Designing an antibody Fv against the chromosome partitioning protein ParA

The target, ParA from Gammaproteobacteria (possibly a single domain): MSIQNIRLLLNQLQDEIRTTDLDPETRRMIEDLEAEVQSVHDIDSDDADRDMDGADTTQIAEQATLLETRFAAEHPTAERVMREIINTLARIGI

The starting Fv: VH: EVQLVESGGGLVQPGGSLRLSCAASGFTFSDYMMVWVRQAPGKGLEWVAFINSGGNKKYYADTMKGRFTISRDNSKNTLYLQMNSLRAEDTAVYYCTRLVVLDADQNVWGQGTLVTVSS VL: DIQMTQSPSSLSASVGDRVTITCSASSSVVLYYWYQQKPGKSPKPWIYRASYLASGVPSRFSGSGSGTDFTLTISSLQPEDFATYYCQHYSGSSSTFGQGTKVEIK

Folding the sequences together gives this model.
């Protein structure tokens, strides 16, 4: 499914930047995006928190946009993977 | 082809109620967030309300003060705006929009429906 | 709510002129957009995520900025660019538009 494709692309991003010395803020931003993507997967329990149904996808969009800007300025080799992540997010309505 | 068609506008007296509809076609409606935007004659754009794809999260501009309710029926591919306690300043063209935050090329707008609130 | 203040509110310029429209947010925003609207028509997406041009937007348009200050620039104004331009932000699931900038060609 499309959310699984985003997880695969996040793994590719990690591979593209594995040898890059990331600043702590950029590392935290990647971790935050991964957590938000995972929370979409983890809210499928029907009796769980209804506030998590259709999780706050604008927050995912904000985090992805911040990372795109960060990589465009600091890590241009990773920018292409991040753009693919953003395109995939847009295809699922984010 | 992605299309949004608004209906339900018309002339209404102050204090009245009106329900706008927006019929969606050409895409999987239940996958997308939706927004109402209005524009008073000769004035700028004003964001009105947002609803997520599942319909369980709704947000409104402060100026609506609980008078408007956004809703959707995913089985009918239709977005709604229930407007109560209408005032003259609610006179506007009301646009239905599809929201894809990351890709504006996917943000489709309808042609709008005119609501006139006049005594 | 975050307010978006556009400047100028209107302008008049000649074909071939460079035109710059600015938008200032009352606090930092990440997701912002520009729209073009011609009289009697629905608004069209024009520039998104600061600098991406929507499909069909001529390359004479550009966008830049981050944080609180954003610009839309037309490098060489053409007669078909007569329109009103709006900026917009999303923060969380809520949004506001700028007041608009009306561009007239002389």

The site spans two target helices, one bearing T58, A61, E62, T65, L66 and E68, the other I86, L89 and A90, followed by the terminal G93 and I94. The heavy chain's CDR-H3 reaches both helices, while the light chain lies along the first. Numbering is sequential along each chain, and binder residues are marked heavy-chain or light-chain. Every structure and binding outcome here is computed, not measured. Each trial modifies the running best, initially the starting Fv.

True or false: with heavy-chain L102T and light-chain R49Q/G92P, the binder no longer binds as well as the running best. True, it is predicted to bind less well. Heavy-chain T102 adds hydrogen bonds to the target backbone but puts a small polar group among target A61, I86, L89 and I94. Light-chain Q49 loses the salt bridge to target E68, and light-chain P92 loses backbone hydrogen bonds to target T58 and E62. Any of these could be the cost.

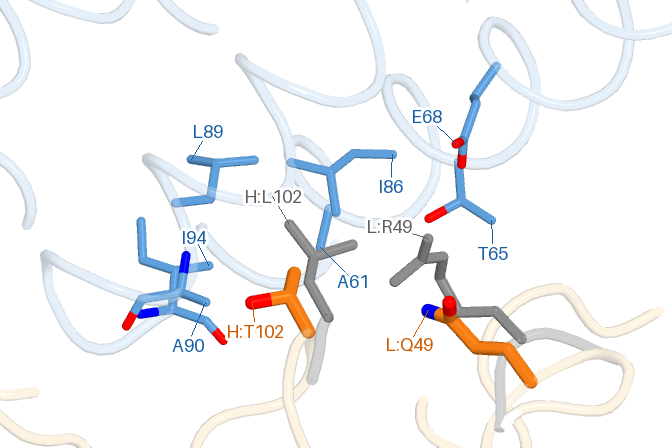
Heavy-chain L102T and light-chain R49Q near target E68, I86 and I94, with old side chains gray, new ones orange and target residues blue. Only one of the repeated predictions is pictured each time, with dashes for its possible hydrogen bonds; the text counts only contacts that most of the models share.

For binding to the target, is heavy-chain M33R/V101F an upgrade or a downgrade? A predicted upgrade, and both changes are kept. In CDR-H1, heavy-chain M33 only grazes the target, whereas arginine's long polar side chain hydrogen-bonds to target T57 and the G93 backbone. Heavy-chain F101 extends valine's packing from target A61 to T57 and T58.

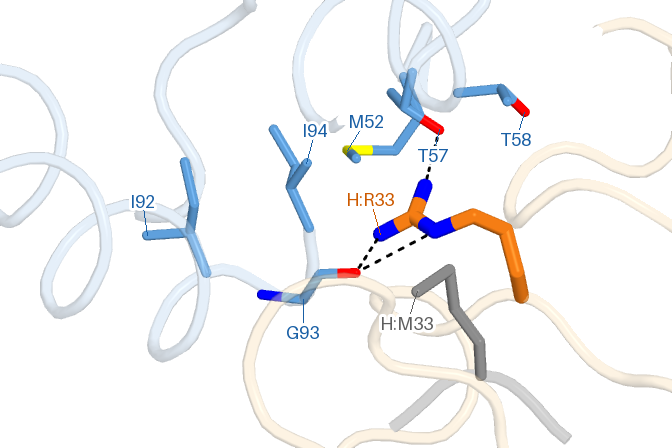
Heavy-chain M33R beside target T57, T58 and G93.

What do heavy-chain N56D/L102F and light-chain L31M do to complex formation? It is predicted to be strongly disfavoured. The changes affect the packing of heavy-chain L102 between the helices and of light-chain L31 against target A61 and E62, and add an acid near an aspartate-rich target stretch. No reliable bound arrangement emerges, so contacts cannot identify the cause.

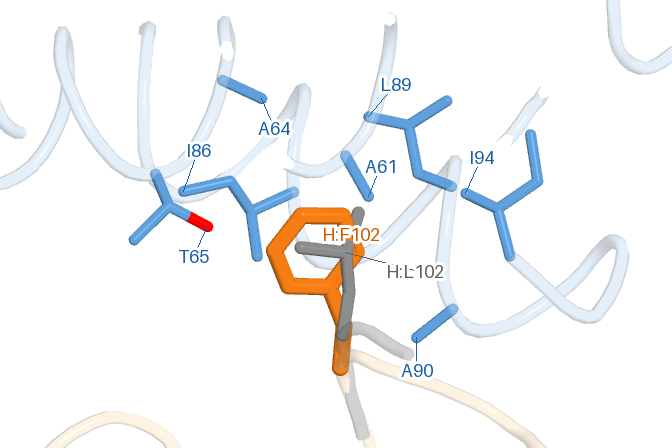
Heavy-chain L102F among target A61, I86, L89 and I94.

True or false: heavy-chain D31Y/Y32Q weakens binding. False; predicted binding is about the same, and the running best stands. Heavy-chain Y31 reaches further than aspartate, hydrogen-bonding to target D46 and lying against R50, while heavy-chain Q32 gives up tyrosine's packing on target G93. Gain and loss may cancel.

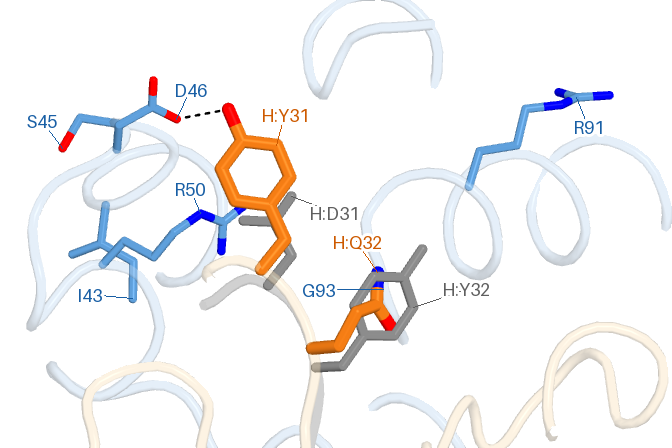
Heavy-chain D31Y/Y32Q near target D46, R50 and G93.

Is heavy-chain D31N with light-chain R49Y an upgrade or a downgrade? A large downgrade in the prediction. The complex cannot be modelled with confidence, so the new contacts are unknown. Heavy-chain D31 has little contact to lose, but light-chain R49 pairs with target E68, and tyrosine cannot supply its positive charge. That loss is a plausible cause.

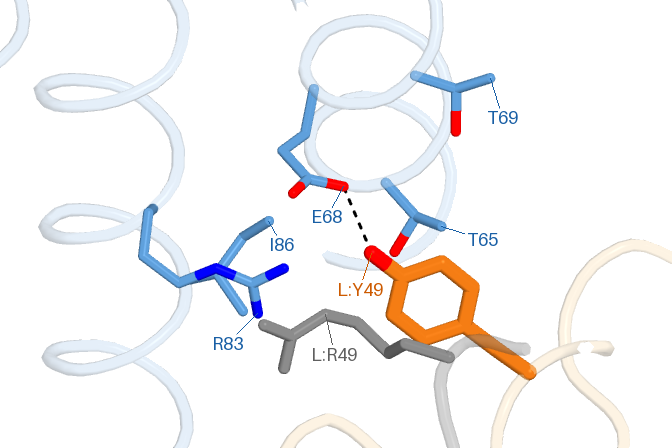
Light-chain R49Y near target T65, E68 and R83.

How does heavy-chain F101V/Q106E affect complex formation? It is predicted to be essentially unaffected, and neither change is kept. Valine at heavy-chain 101 loses the packing on target T57, T58 and A61 but retains the backbone hydrogen bond to I94. Heavy-chain E106 loses glutamine's bond to the target A90 backbone, while heavy-chain R33 shifts to target G54 and T58. This hints that the earlier gain owes more to the arginine than to the phenylalanine.

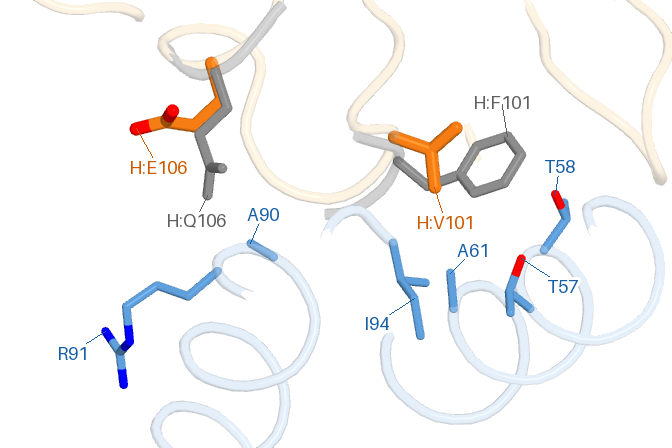
Heavy-chain F101V/Q106E near target T57, A61, A90 and I94.

True or false: with heavy-chain N56Y/L99W, the binder falls behind the running best. False; it is predicted to bind better, and both changes carry forward. Direct contacts explain little: heavy-chain Y56 trades a brush with target G54 for one with R50 and D51, and heavy-chain W99, like leucine, only skims target G93. The aromatics may help by positioning their loops, since heavy-chain K57 now hydrogen-bonds to the target A55 backbone and heavy-chain F101 packs against target I94.

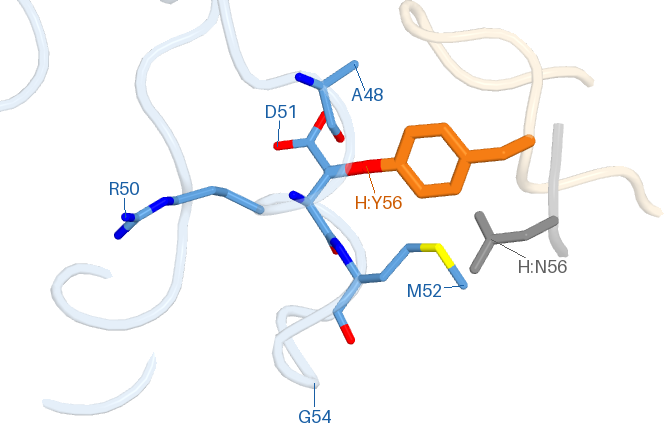
Heavy-chain N56Y near target R50, D51 and G54.

Is heavy-chain D31L with light-chain V30R/Y90T a step up or down? A long step down in predicted binding. Light-chain V30 rests against target E62, T65 and L66, and the long, charged arginine loses T65. Heavy-chain L31 and light-chain T90 remain marginal contacts, and heavy-chain K57 loses its bond to target A55. The size of the drop is hard to explain from these contacts.

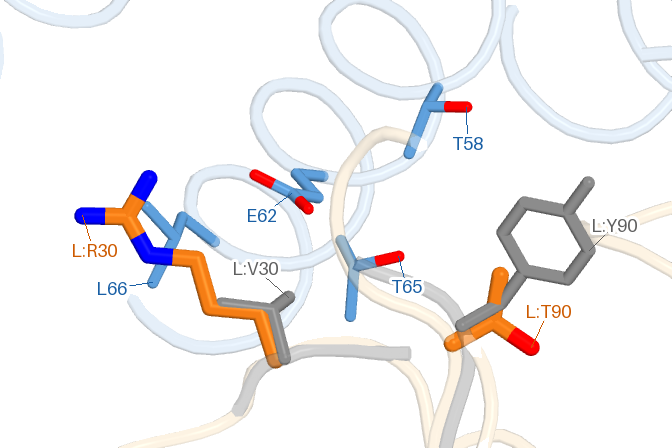
Light-chain V30R/Y90T beside target T58, E62, T65 and L66.

Can you predict the effect of heavy-chain D31W/L102F on complex formation? It is predicted to be disfavoured. Heavy-chain W31 gains packing on target R50, and heavy-chain F102 adds target A64 and A90 to leucine's contacts. However, heavy-chain V100 loses target A90, and light-chain Y52 stops packing against target E68. The bulkier ring may nudge its neighbours out of place.

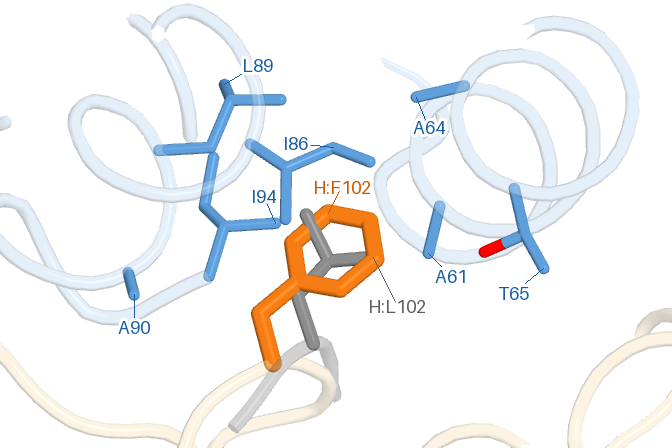
Heavy-chain L102F among target A61, A64, I86 and A90.

True or false: heavy-chain W99Y/F101L leaves the binder weaker. True, according to the prediction. Heavy-chain Y99 touches target G93 as lightly as tryptophan does, and heavy-chain L101 exchanges packing on target I94 for T58. Since valine at that position appears tolerated earlier, losing the tryptophan may matter, though the changes are not separated.

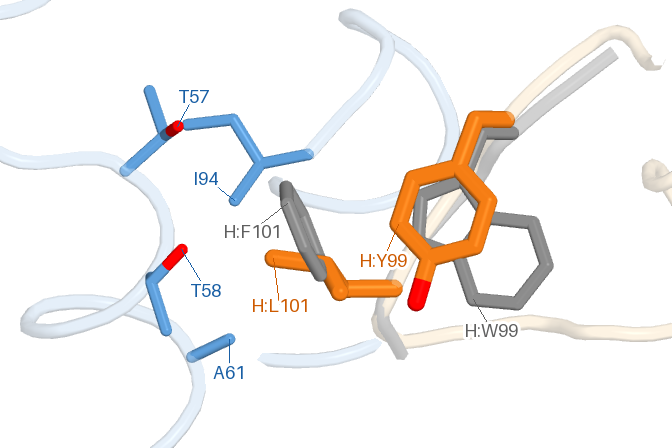
Heavy-chain W99Y/F101L near target T58, A61 and I94.

Does heavy-chain S30T/L102I with light-chain Y90F make an upgrade or a downgrade? A predicted downgrade. Heavy-chain position 30 stays clear of the target, and light-chain 90 still just brushes target T58 and E62. Heavy-chain I102 keeps leucine's contacts and adds target A90, which heavy-chain V100 loses and heavy-chain D103 gains. Isoleucine's branching near the backbone may shift the loop unfavourably.

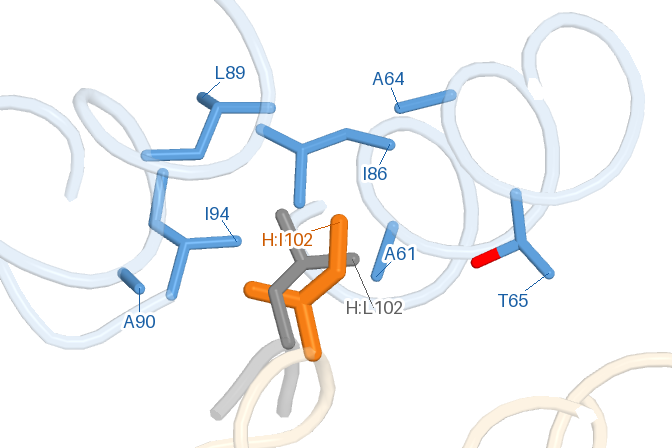
Heavy-chain L102I among target I86, L89, A90 and I94.

What happens to complex formation with heavy-chain D103G and light-chain V30P? The prediction disfavours it. Light-chain P30 keeps target E62 and L66 but loses T65. Heavy-chain position 103 barely meets target A90 either way, but glycine may loosen CDR-H3, where heavy-chain F101 loses its packing on target I94.

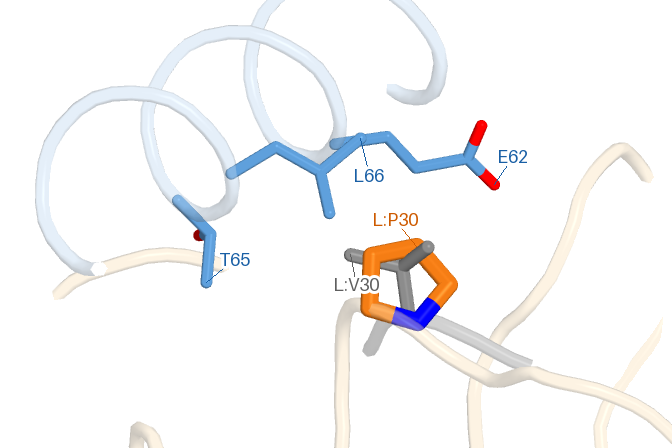
Light-chain V30P beside target E62, T65 and L66.

True or false: heavy-chain K57R/L102M costs binding strength. True, binding is expected to weaken. Heavy-chain R57 skims target M52 through D56 without lysine's hydrogen bond to the A55 backbone. Heavy-chain M102 gains target A90 but loses L89, so the flexible methionine may fill this hydrophobic pocket less snugly.

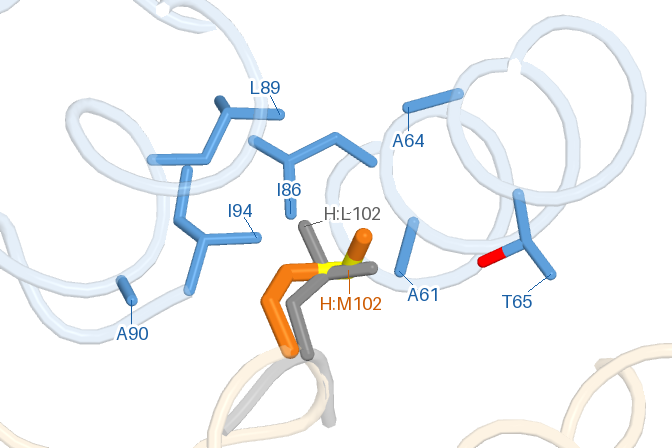
Heavy-chain L102M among target A61, I86, L89 and A90.

Is heavy-chain R33K with light-chain V30P a gain or a loss? A loss in modelled binding. Heavy-chain K33 retains the hydrogen bond to the target G93 backbone, but light-chain P30 again loses target T65. Heavy-chain Y32 and K57 also lose their hold on target G93 and A55, respectively. The proline is common to two setbacks, which makes it a suspect without clearing the lysine.

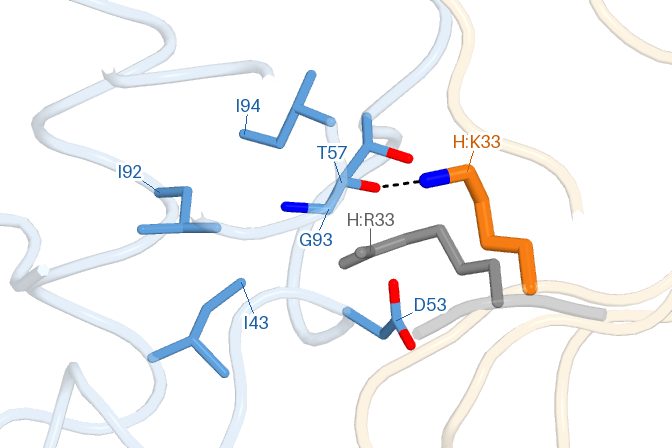
Heavy-chain R33K near target D53, T57 and G93.

How does complex formation respond to heavy-chain S53L with light-chain Y52H/Y90F? It is predicted to be favoured, and all three changes are kept. In CDR-H2, heavy-chain S53 has no stable contact, whereas leucine packs against target D53 and hydrogen-bonds to it through its own backbone. Light-chain H52 loses tyrosine's hydrogen bonds to target E68 and R83, and light-chain F90 stays peripheral. The new hold on target D53 is the likeliest source of the gain.

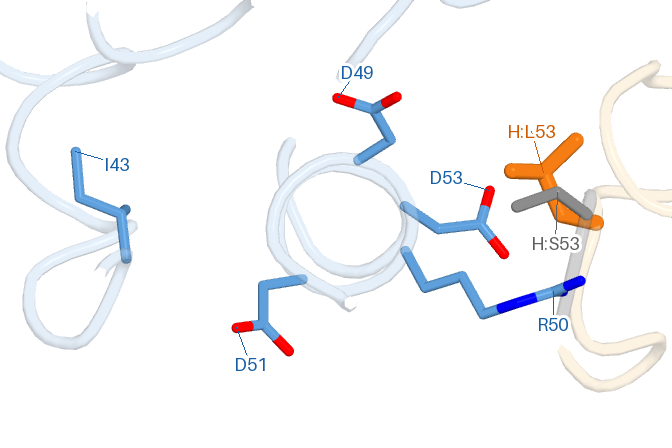
Heavy-chain S53L near target D49, R50 and D53.

True or false: with heavy-chain G54A/Y56S, the binder no longer matches the running best. False; it is predicted to bind about as well, and the running best stands. Heavy-chain A54 keeps glycine's backbone hydrogen bond to target D53. Heavy-chain S56 loses tyrosine's bond to the target G54 backbone, perhaps offset by a new one from heavy-chain N52 to the target D53 backbone.

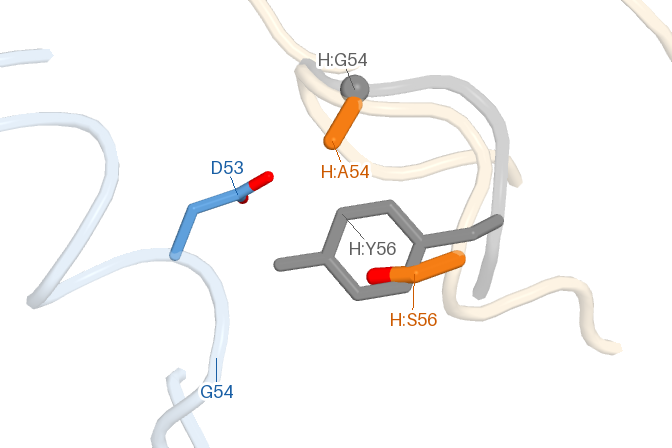
Heavy-chain G54A/Y56S beside target D53 and G54.

The best design overall carries heavy-chain M33R/S53L/N56Y/L99W/V101F and light-chain Y52H/Y90F. It is predicted to bind far better than the starting Fv, with a confidently modelled interface.

Its sequence: VH: EVQLVESGGGLVQPGGSLRLSCAASGFTFSDYRMVWVRQAPGKGLEWVAFINLGGYKKYYADTMKGRFTISRDNSKNTLYLQMNSLRAEDTAVYYCTRWVFLDADQNVWGQGTLVTVSS VL: DIQMTQSPSSLSASVGDRVTITCSASSSVVLYYWYQQKPGKSPKPWIYRASHLASGVPSRFSGSGSGTDFTLTISSLQPEDFATYYCQHFSGSSSTFGQGTKVEIK

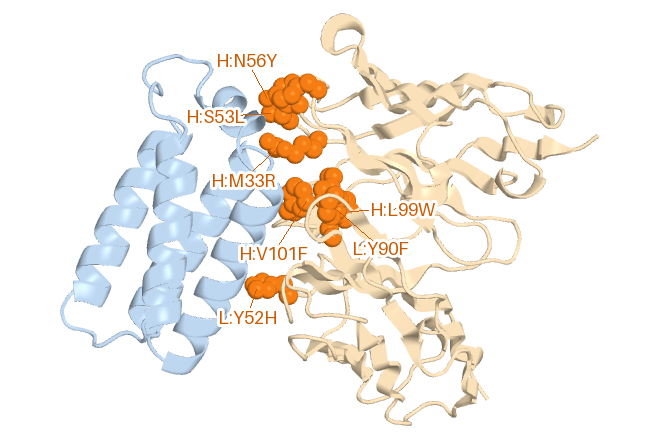
The final complex, with the target pale blue, the binder pale orange and side chains that differ from the start as orange spheres.

What does this target want? The predictions favor leucine at heavy-chain 102, packed among target A61, I86, L89 and I94, flanked by hydrophobic heavy-chain V100 and F101, with tryptophan at heavy-chain 99. They favor a polar network around target D53: a salt bridge from heavy-chain R33 and hydrogen bonds from heavy-chain N52, L53 and G54, with heavy-chain K57 holding the adjacent target backbone. Along the first helix, they favor compact hydrophobic light-chain V30 and L31, and positively charged light-chain R49 opposite target E68.

The predictions argue against replacing heavy-chain L102, removing the charge at light-chain 49, or putting proline or arginine at light-chain 30. Every trial doing so fares worse, although always alongside other changes, so each individual preference remains an inference.